# Editing a nanobody against a Streptomyces SUKH-3 domain

The starting design was a nanobody (VHH) modelled with all three CDRs against a SUKH-3 domain-containing protein from an unclassified Streptomyces. The structures and binding effects here are predictions, not measurements, and may be mistaken.

Target sequence: MTGPWRRSREWVDARFTEGGWYPGRDIGEAALARLAGPMTAAYREDGRYGMELFPAAAAFLREHAEVALRLGARPSDRLVFSPHLVHRSAAAAAAELARGLGRRVFTIGYDADEGAVFYIDEDGRFFYEFWEELHFVGGDKYEAFGGPVFGGPDAEDFYTAAPAPR

Starting binder: QVQLVESGGGLVQPGGSLRLSCAASGFISKIIYMGWYRQAPGKQRELVARFSSRGNTKYADSVKGRFTISGDNAKNTVYLQMNSLKPEDTAVYYCNAYIFDESSPVLFEDYWGQGTQVTVSS

Here is the predicted structure of the unmutated complex.
Amino acid sequence: MTGPWRRSREWVDARFTEGGWYPGRDIGEAALARLAGPMTAAYREDGRYGMELFPAAAAFLREHAEVALRLGARPSDRLVFSPHLVHRSAAAAAAELARGLGRRVFTIGYDADEGAVFYIDEDGRFFYEFWEELHFVGGDKYEAFGGPVFGGPDAEDFYTAAPAPR
Amino acid sequence: QVQLVESGGGLVQPGGSLRLSCAASGFISKIIYMGWYRQAPGKQRELVARFSSRGNTKYADSVKGRFTISGDNAKNTVYLQMNSLKPEDTAVYYCNAYIFDESSPVLFEDYWGQGTQVTVSS
């Protein structure tokens, strides 16, 4: 963590609600497959990383896919939870992240303004890739999206490095 | 559809200065960042500097304090002020733009210029 502050669970839920989330939301297995399938196929075709859906990624995306969150004080910036091949180097970045963690990772979204790519790992931890650098976001939804990395109006350098978890 | 045109390269003595510029043209949706890479003969292309639309910058360690990147978002143009040039800065310098297009199959694409030669020699 880059600072001592963290938002409450209620604050995080309110932000997610503004973006289309609600408690108990589940788009279902068929809708998830439609959304994630093109991306997983594109990663398979690239060949540098096998982007396979695993329980933590499936659970997160069934609840949150297509939700869009405001990033901090920057009014036009949004994190969109949509699995895409975000950029042509994404497979190499995912491979590097997974190798460093010793865990599989799954692309869960992107920052439409800056092009940061967000991931979840098998343990439900959140990461992003920005400027080809890999950063830890949080150990669960509330730590990640209520912490200093996400939506900190005081964080002019929102995508600053944080230590990768072991 | 997107074209990047570099200018400002040339021959300069050690300790000298050059200013590179790069303008993006064509069908441009949203520029996320622009920047400069360089490639010396027999070496891999390496990042020199990036300038994001949010004002964030990144520099290679070898150029920090000597080079300054800046941009004019209204003109889709990026500049690299290169001061205190050294022979090891000799390379072809390539402009890069990273562009978001939500109608594209790959949401974010890198575009590259043809390069401009910088030679630092006595």
């Amino acid at each position: 963590m880059t600072g001592p502050w963290r938002r409450s669970r209620e604050w995080v839920d309110a932000r997610f609600t503004e973006g289309g989330w609600y408690p108990g939301r589940d788009i279902g297995e068929a809708a998830l497959a439609r959304l994630a399938g093109p991306m997983t196929a594109a990663y398979r075709e690239d060949g540098r990383y096998g982007m396979e859906l695993f329980p933590a990624a499936a659970a997160f995306l069934r609840e949150h896919a297509e939700v869009a969150l405001r990033l901090g004080a920057r009014p036009s910036d949004r994190l969109v939870f949509s699995p895409h091949l975000v950029h042509r180097s994404a497979a190499a970045a995912a491979a590097e992240l997974a190798r460093g963690l010793g865990r599989r990772v799954f692309t869960i979204g992107y920052d439409a303004d800056e092009g940061a790519v967000f991931y979840i790992d098998e343990d439900g931890r959140f990461f992003y890739e920005f400027w080809e650098e890999l950063h830890f976001v949080g150990g669960d939804k509330y730590e990640a999206f209520g912490g200093p990395v996400f939506g900190g109006p005081d964080a002019e350098d929102f995508y600053t490095a944080a230590p990768a978890p072991r | 559809q997107v074209q990047l045109v570099e200018s400002g390269g040339g021959l300069v003595q050690p300790g000298g200065s050059l200013r590179l510029s790069c303008a993006a043209s064509g069908f441009i949706s949203k520029i996320i960042y622009m920047g400069w890479y360089r490639q010396a003969p027999g070496k891999q292309r390496e990042l020199v500097a990036r300038f994001s639309s949010r004002g964030n910058t990144k520099y290679a360690d070898s150029v920090k304090g000597r080079f300054t990147i800046s941009g004019d978002n209204a003109k889709n143009t990026v500049y690299l002020q290169m001061n205190s040039l050294k022979p090891e800065d000799t390379a072809v310098y390539y402009c890069n733009a990273y562009i978001f297009d939500e109608s594209s199959p790959v949401l974010f694409e890198d575009y590259w210029g043809q390069g401009t030669q910088v030679t630092v020699s006595s």

Numbering runs sequentially along each chain, not by an antibody scheme. The binder's K30, I32 and R54 sat against an acidic target loop containing D113 and E114. Its Y33, R50, S52 and K58 gathered around the target's W131, while CDR3 lay along the target's H84 to R88 and reached Y110 and A112. Each step made one edit to the best design so far, the incumbent.

## CDR1 and CDR2 at W131 and the acidic loop

Step 1 was S52Y, at a CDR2 serine that rested against the target's W131. The prediction flagged it as far looser than the incumbent, still the starting design. No reliable pose emerged, so there were no new contacts to inspect. A tyrosine ring probably needed more room than this site offered.

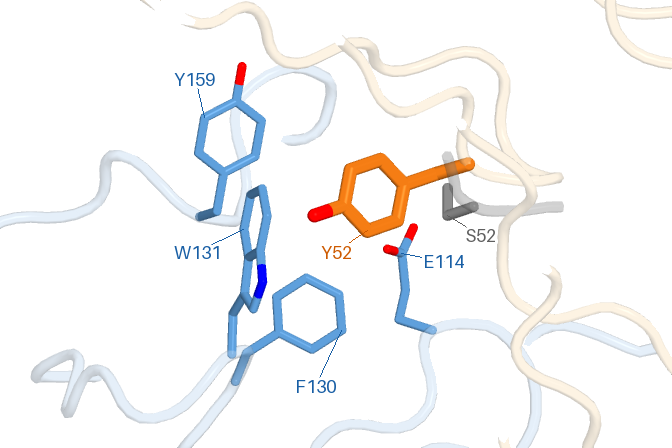
S52Y near the target's E114, F130, W131 and Y159, with the old side chain gray, the new one orange and target residues blue, as in all the close-ups. In every panel, a dashed line is a polar contact in that particular model; the text counts only contacts that most of the models share.

Step 2, I32A, shortened a CDR1 side chain that lay against the target's D113 and E114. The edit probably left the binder holding the target more tightly, and it became the incumbent. A32 touched only E114. Nearby, the binder's S52 gained a hydrogen bond to E114, N56 settled against W131, and K58 switched its salt bridge from E133 to E132, while Y98 and V106 lost touch with the target's H87. Trimming a bulky hydrophobic group beside the carboxylates may have let CDR2 seat better.

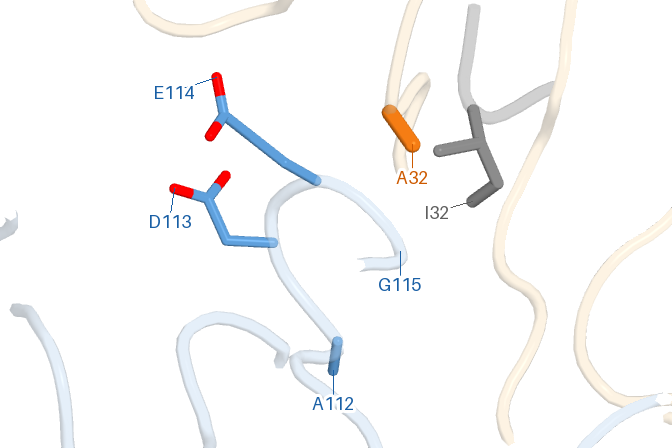
I32A beside the target's A112, D113, E114 and G115.

Step 3 was R54H in CDR2. The arginine lay against the target's D113, E114 and Y159, with a salt bridge to D113 and a backbone hydrogen bond to E114. For R54H, predicted binding was much lower, and the edit was dropped. The complex could not be modelled with confidence. Histidine is shorter, stiffer and mostly neutral, so it was likely a poor stand-in among acidic residues.

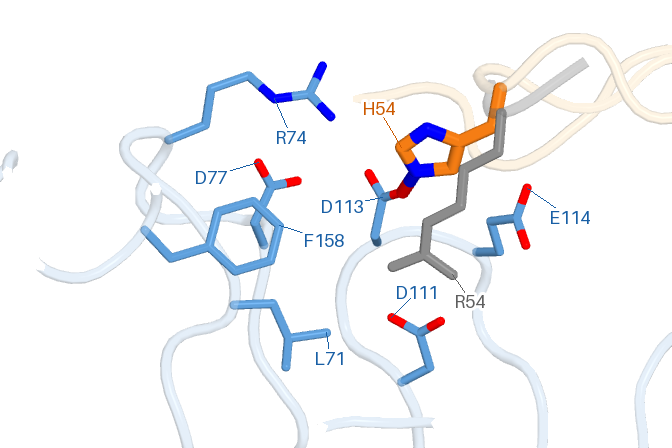
R54H with the target's L71, R74, D77, D111, D113, E114 and F158.

Step 4, K30Q, replaced a CDR1 lysine that touched the target's S76 and formed salt bridges with D77 and D113, despite the like charge of R74 nearby. The change decreased the binder's predicted affinity and was not kept. Q30 still touched S76 and hydrogen-bonded to D113 and its backbone, and the binder's V106 regained H87. Neutral hydrogen bonds apparently did not make up for the salt bridges.

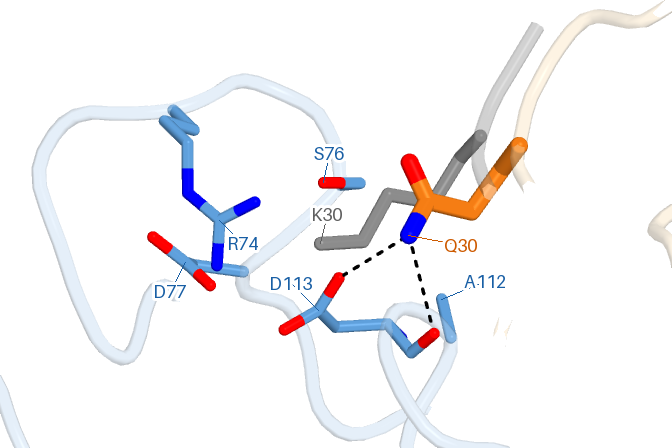
K30Q among the target's R74, S76, D77, A112 and D113.

Step 5 was R54D, reversing the charge of the arginine that met the target's D113, E114 and Y159. This variant's computed binding was far weaker than the incumbent's, so it was discarded. It had no dependable pose. Repulsion between the new carboxylate and the acidic loop was the likely cause, on top of the lost salt bridge.

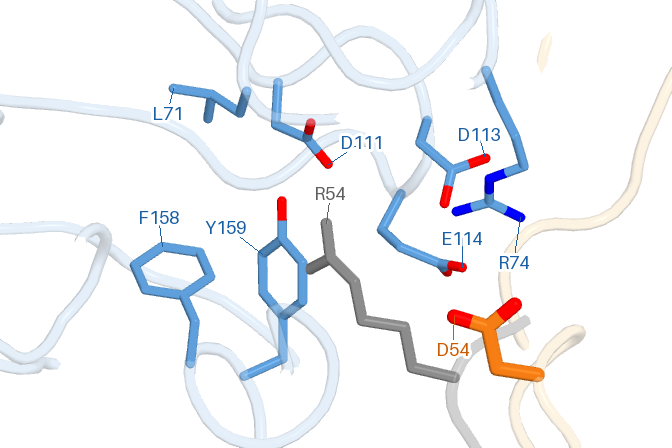
R54D with the target's L71, R74, D111, D113, E114, F158 and Y159.

## The CDR3 loop and the CDR2 turn

Step 6, E102W, altered a CDR3 glutamate that formed a salt bridge with the target's R78. It was flagged as probably looser than the incumbent and set aside. W102 found no lasting contact. The binder's Y33 picked up F130 and V106 picked up H87, but F108 lost Y110. The edit seemed to trade a charge pair for a large ring with nothing to rest on.

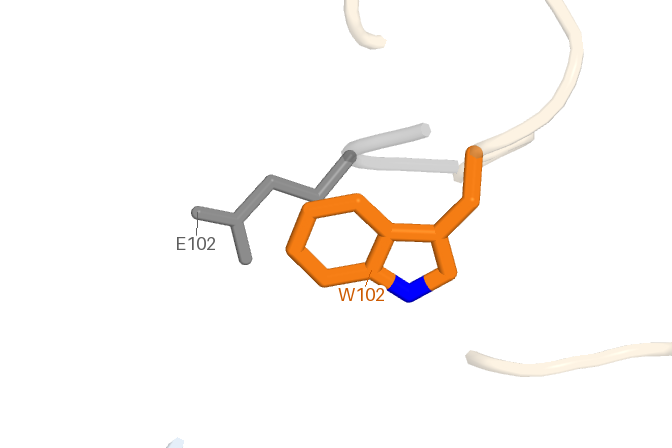
E102W, with the old binder laid onto the new pose and no target residue near enough to draw.

Step 7 was S52T. By now this serine hydrogen-bonded to the target's E114 and nestled against both E114 and W131. Threonine probably left the binder gripping much less tightly, and the serine stayed. As with tyrosine, no trustworthy pose was found. Threonine keeps the hydroxyl and adds only a methyl group, which suggested that the site had little room even for a branch near the backbone.

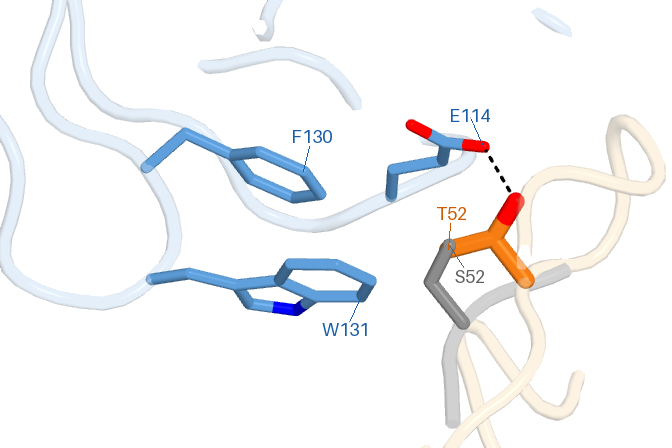
S52T beside the target's E114, F130 and W131.

Step 8, S53K, changed the neighbouring serine, which hydrogen-bonded to the target's D113. Modelled binding was far lower, and the incumbent stood. K53 only grazed D113 and E114. The binder's K30 lost its salt bridge to D113, and F108 moved from Y110 and A112 to H87. Positive charge alone was evidently not enough near this loop: the long lysine may have disturbed an arrangement that a short hydroxyl fitted.

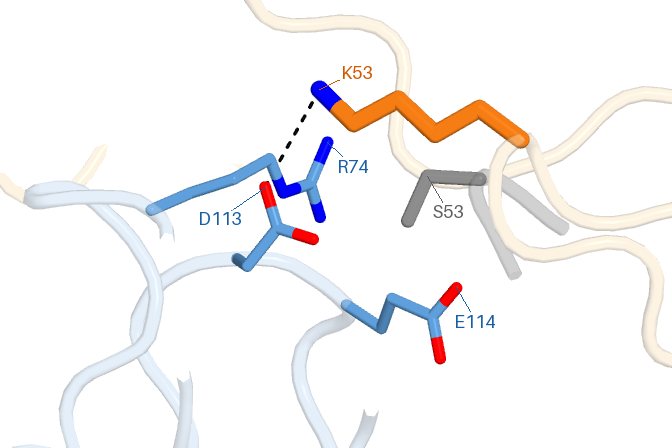
S53K near the target's R74, D113 and E114.

## CDR3 along Y110 and H87

Step 9 was F108W, enlarging a CDR3 ring that sat on the target's Y110, A112 and G115. The change lowered predicted affinity and was not carried forward. W108 merely brushed H87, A112, D113 and G115, and the binder's L107 lost Y110 too. The indole was probably too large to lie where the phenyl ring had.

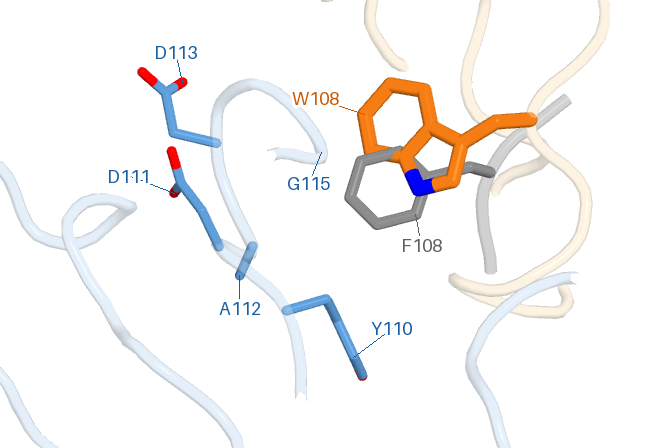
F108W with the target's Y110, D111, A112, D113 and G115.

Step 10, F100Y, added a hydroxyl to another CDR3 ring that touched the target's Y110 and A112. The variant's computed binding was on par with that of the incumbent, which was retained. Y100 made no persistent contact, while the binder's V106 regained H87. The ring's contacts at this position may have been worth little.

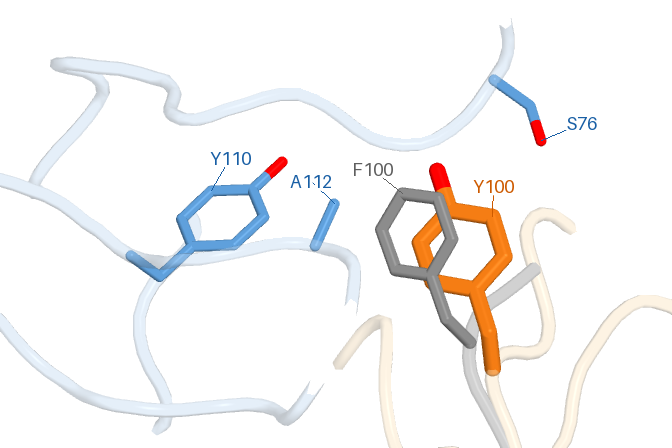
F100Y near the target's S76, Y110 and A112.

Step 11 was Y98R, at a CDR3 tyrosine that no longer had any stable contact with the target. It came out as probably tighter and became the incumbent, alongside I32A. R98 lay against the target's H87, and the binder's V106 gained H87 and R88. K58 returned from E132 to E133, while L107 lost its contact with L85 and F108 its contact with Y110. A long, flexible arginine can stack on a histidine ring, and it may have helped anchor CDR3 there.

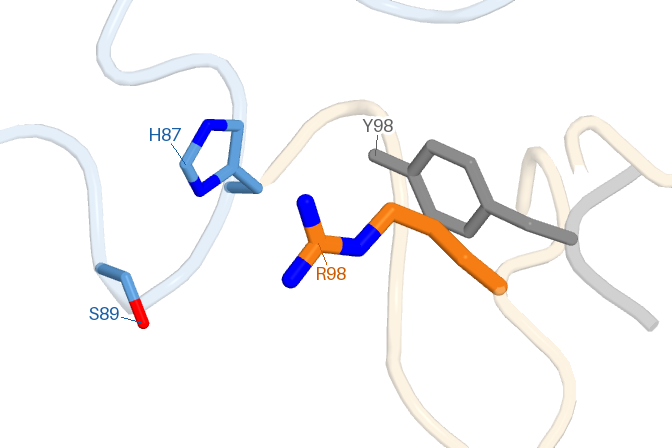
Y98R beside the target's H87 and S89.

## CDR2's charged residues and the body of CDR3

Step 12, R50L, replaced a CDR2 arginine that leaned on the target's W131 and formed a salt bridge with E132. The edit probably left the binder holding on about as tightly, so the incumbent stayed. L50 kept the W131 contact without the salt bridge. That suggested that covering the tryptophan mattered more here than pairing charges.

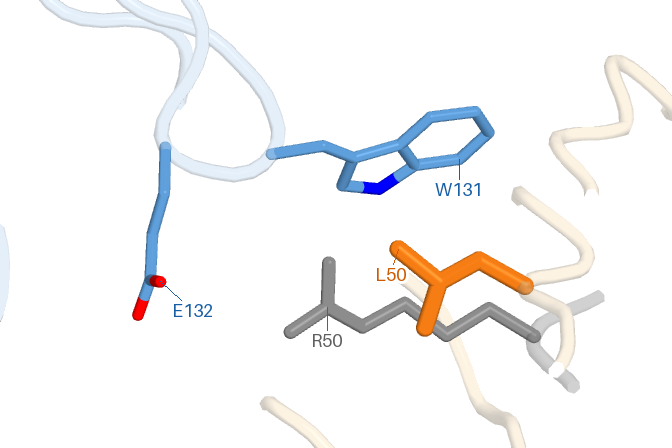
R50L next to the target's W131 and E132.

Step 13 was R54S. In the current incumbent, R54 formed salt bridges with the target's D77, D111, D113 and E114, kept its backbone hydrogen bond to E114, and sat close to the positive R74. For R54S, expected binding was lower, and the edit was dropped. S54 made only a hydrogen bond to E114, and the binder's R50 lost its salt bridge to E132. Serine could not replace the charge pairing, but being small and neutral may explain why it still gave a pose when histidine and aspartate had not.

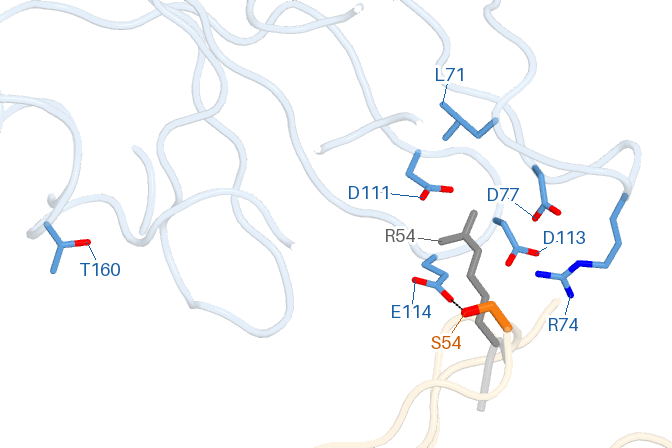
R54S with the target's L71, R74, D77, D111, D113, E114 and T160.

Step 14, R54Y, put an aromatic ring in place of that arginine amid the target's D77, D111, D113 and E114. The change sharply decreased predicted affinity and was discarded. No convincing pose was obtained. Tyrosine presumably combined the loss of positive charge with a rigid shape that fitted poorly.

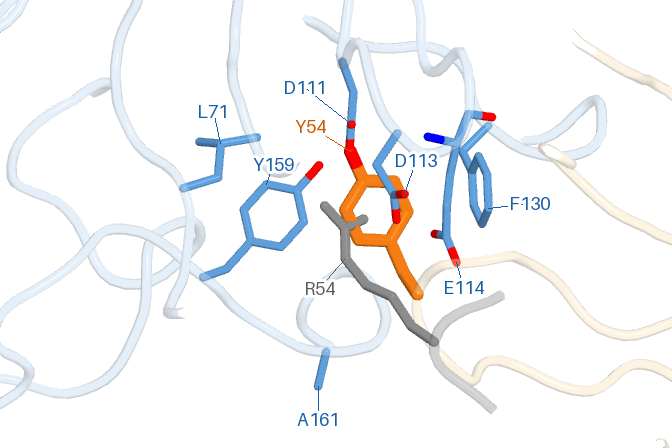
R54Y, laid onto the earlier design's pose, with the target's L71, D111, D113, E114, F130, Y159 and A161.

Step 15 was F100L, at a CDR3 phenylalanine that by then had no steady hold on the target. This variant's modelled binding was stronger than the incumbent's, and it took over. L100 had no steady contact either. Elsewhere, the binder's N56 gained a hydrogen bond to E114 and L107 a backbone-to-backbone hydrogen bond with L85, while R54 lost its backbone bond to E114. Direct contacts did not explain the gain. Since tyrosine had made little difference, swapping the ring for a smaller aliphatic group may have helped CDR3 settle.

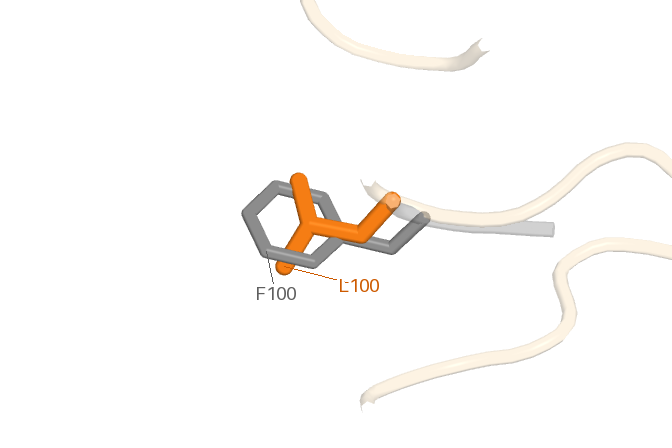
F100L, with no target residue near enough to draw.

## The whole interface

The best design carried I32A, Y98R and F100L. It was predicted to bind far better than the start, with a confidently modelled interface.

Final binder: QVQLVESGGGLVQPGGSLRLSCAASGFISKIAYMGWYRQAPGKQRELVARFSSRGNTKYADSVKGRFTISGDNAKNTVYLQMNSLKPEDTAVYYCNARILDESSPVLFEDYWGQGTQVTVSS

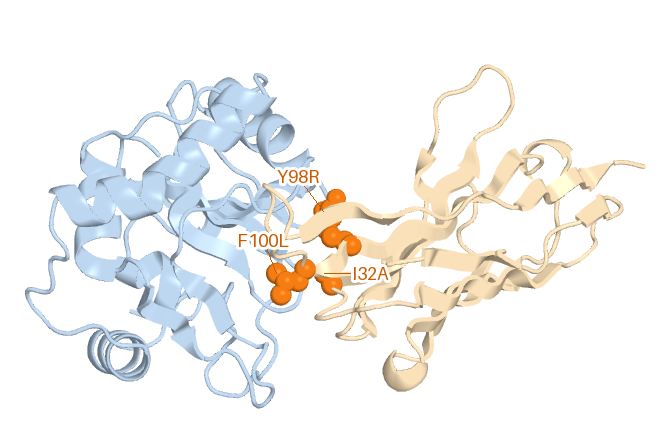
The whole final complex, with the target pale blue, the binder pale orange and the side chains that differ from the start shown as orange spheres.

At the target's acidic patch, the predictions favored well-placed positive charge: arginine at binder position 54 for D77, D111, D113 and E114, and lysine at 30 for D113. Around these they favored small side chains, with alanine at 32 and serines at 52 and 53 hydrogen-bonding to E114 and D113, respectively. The target's W131 was covered by the binder's Y33, R50, S52, N56 and K58, and leucine served about as well as arginine at 50.

In CDR3, they favored arginine at 98 against the target's H87, leucine over an aromatic ring at 100, phenylalanine over tryptophan at 108, and glutamate over tryptophan at 102. The binder's L107 and F108 paired their backbones with the target's L85 and V86, and E109 formed a salt bridge with R88, though no edit tested those bonds directly. Above all, the predictions argued against enlarging 52 or 53 and against giving up the arginine at 54.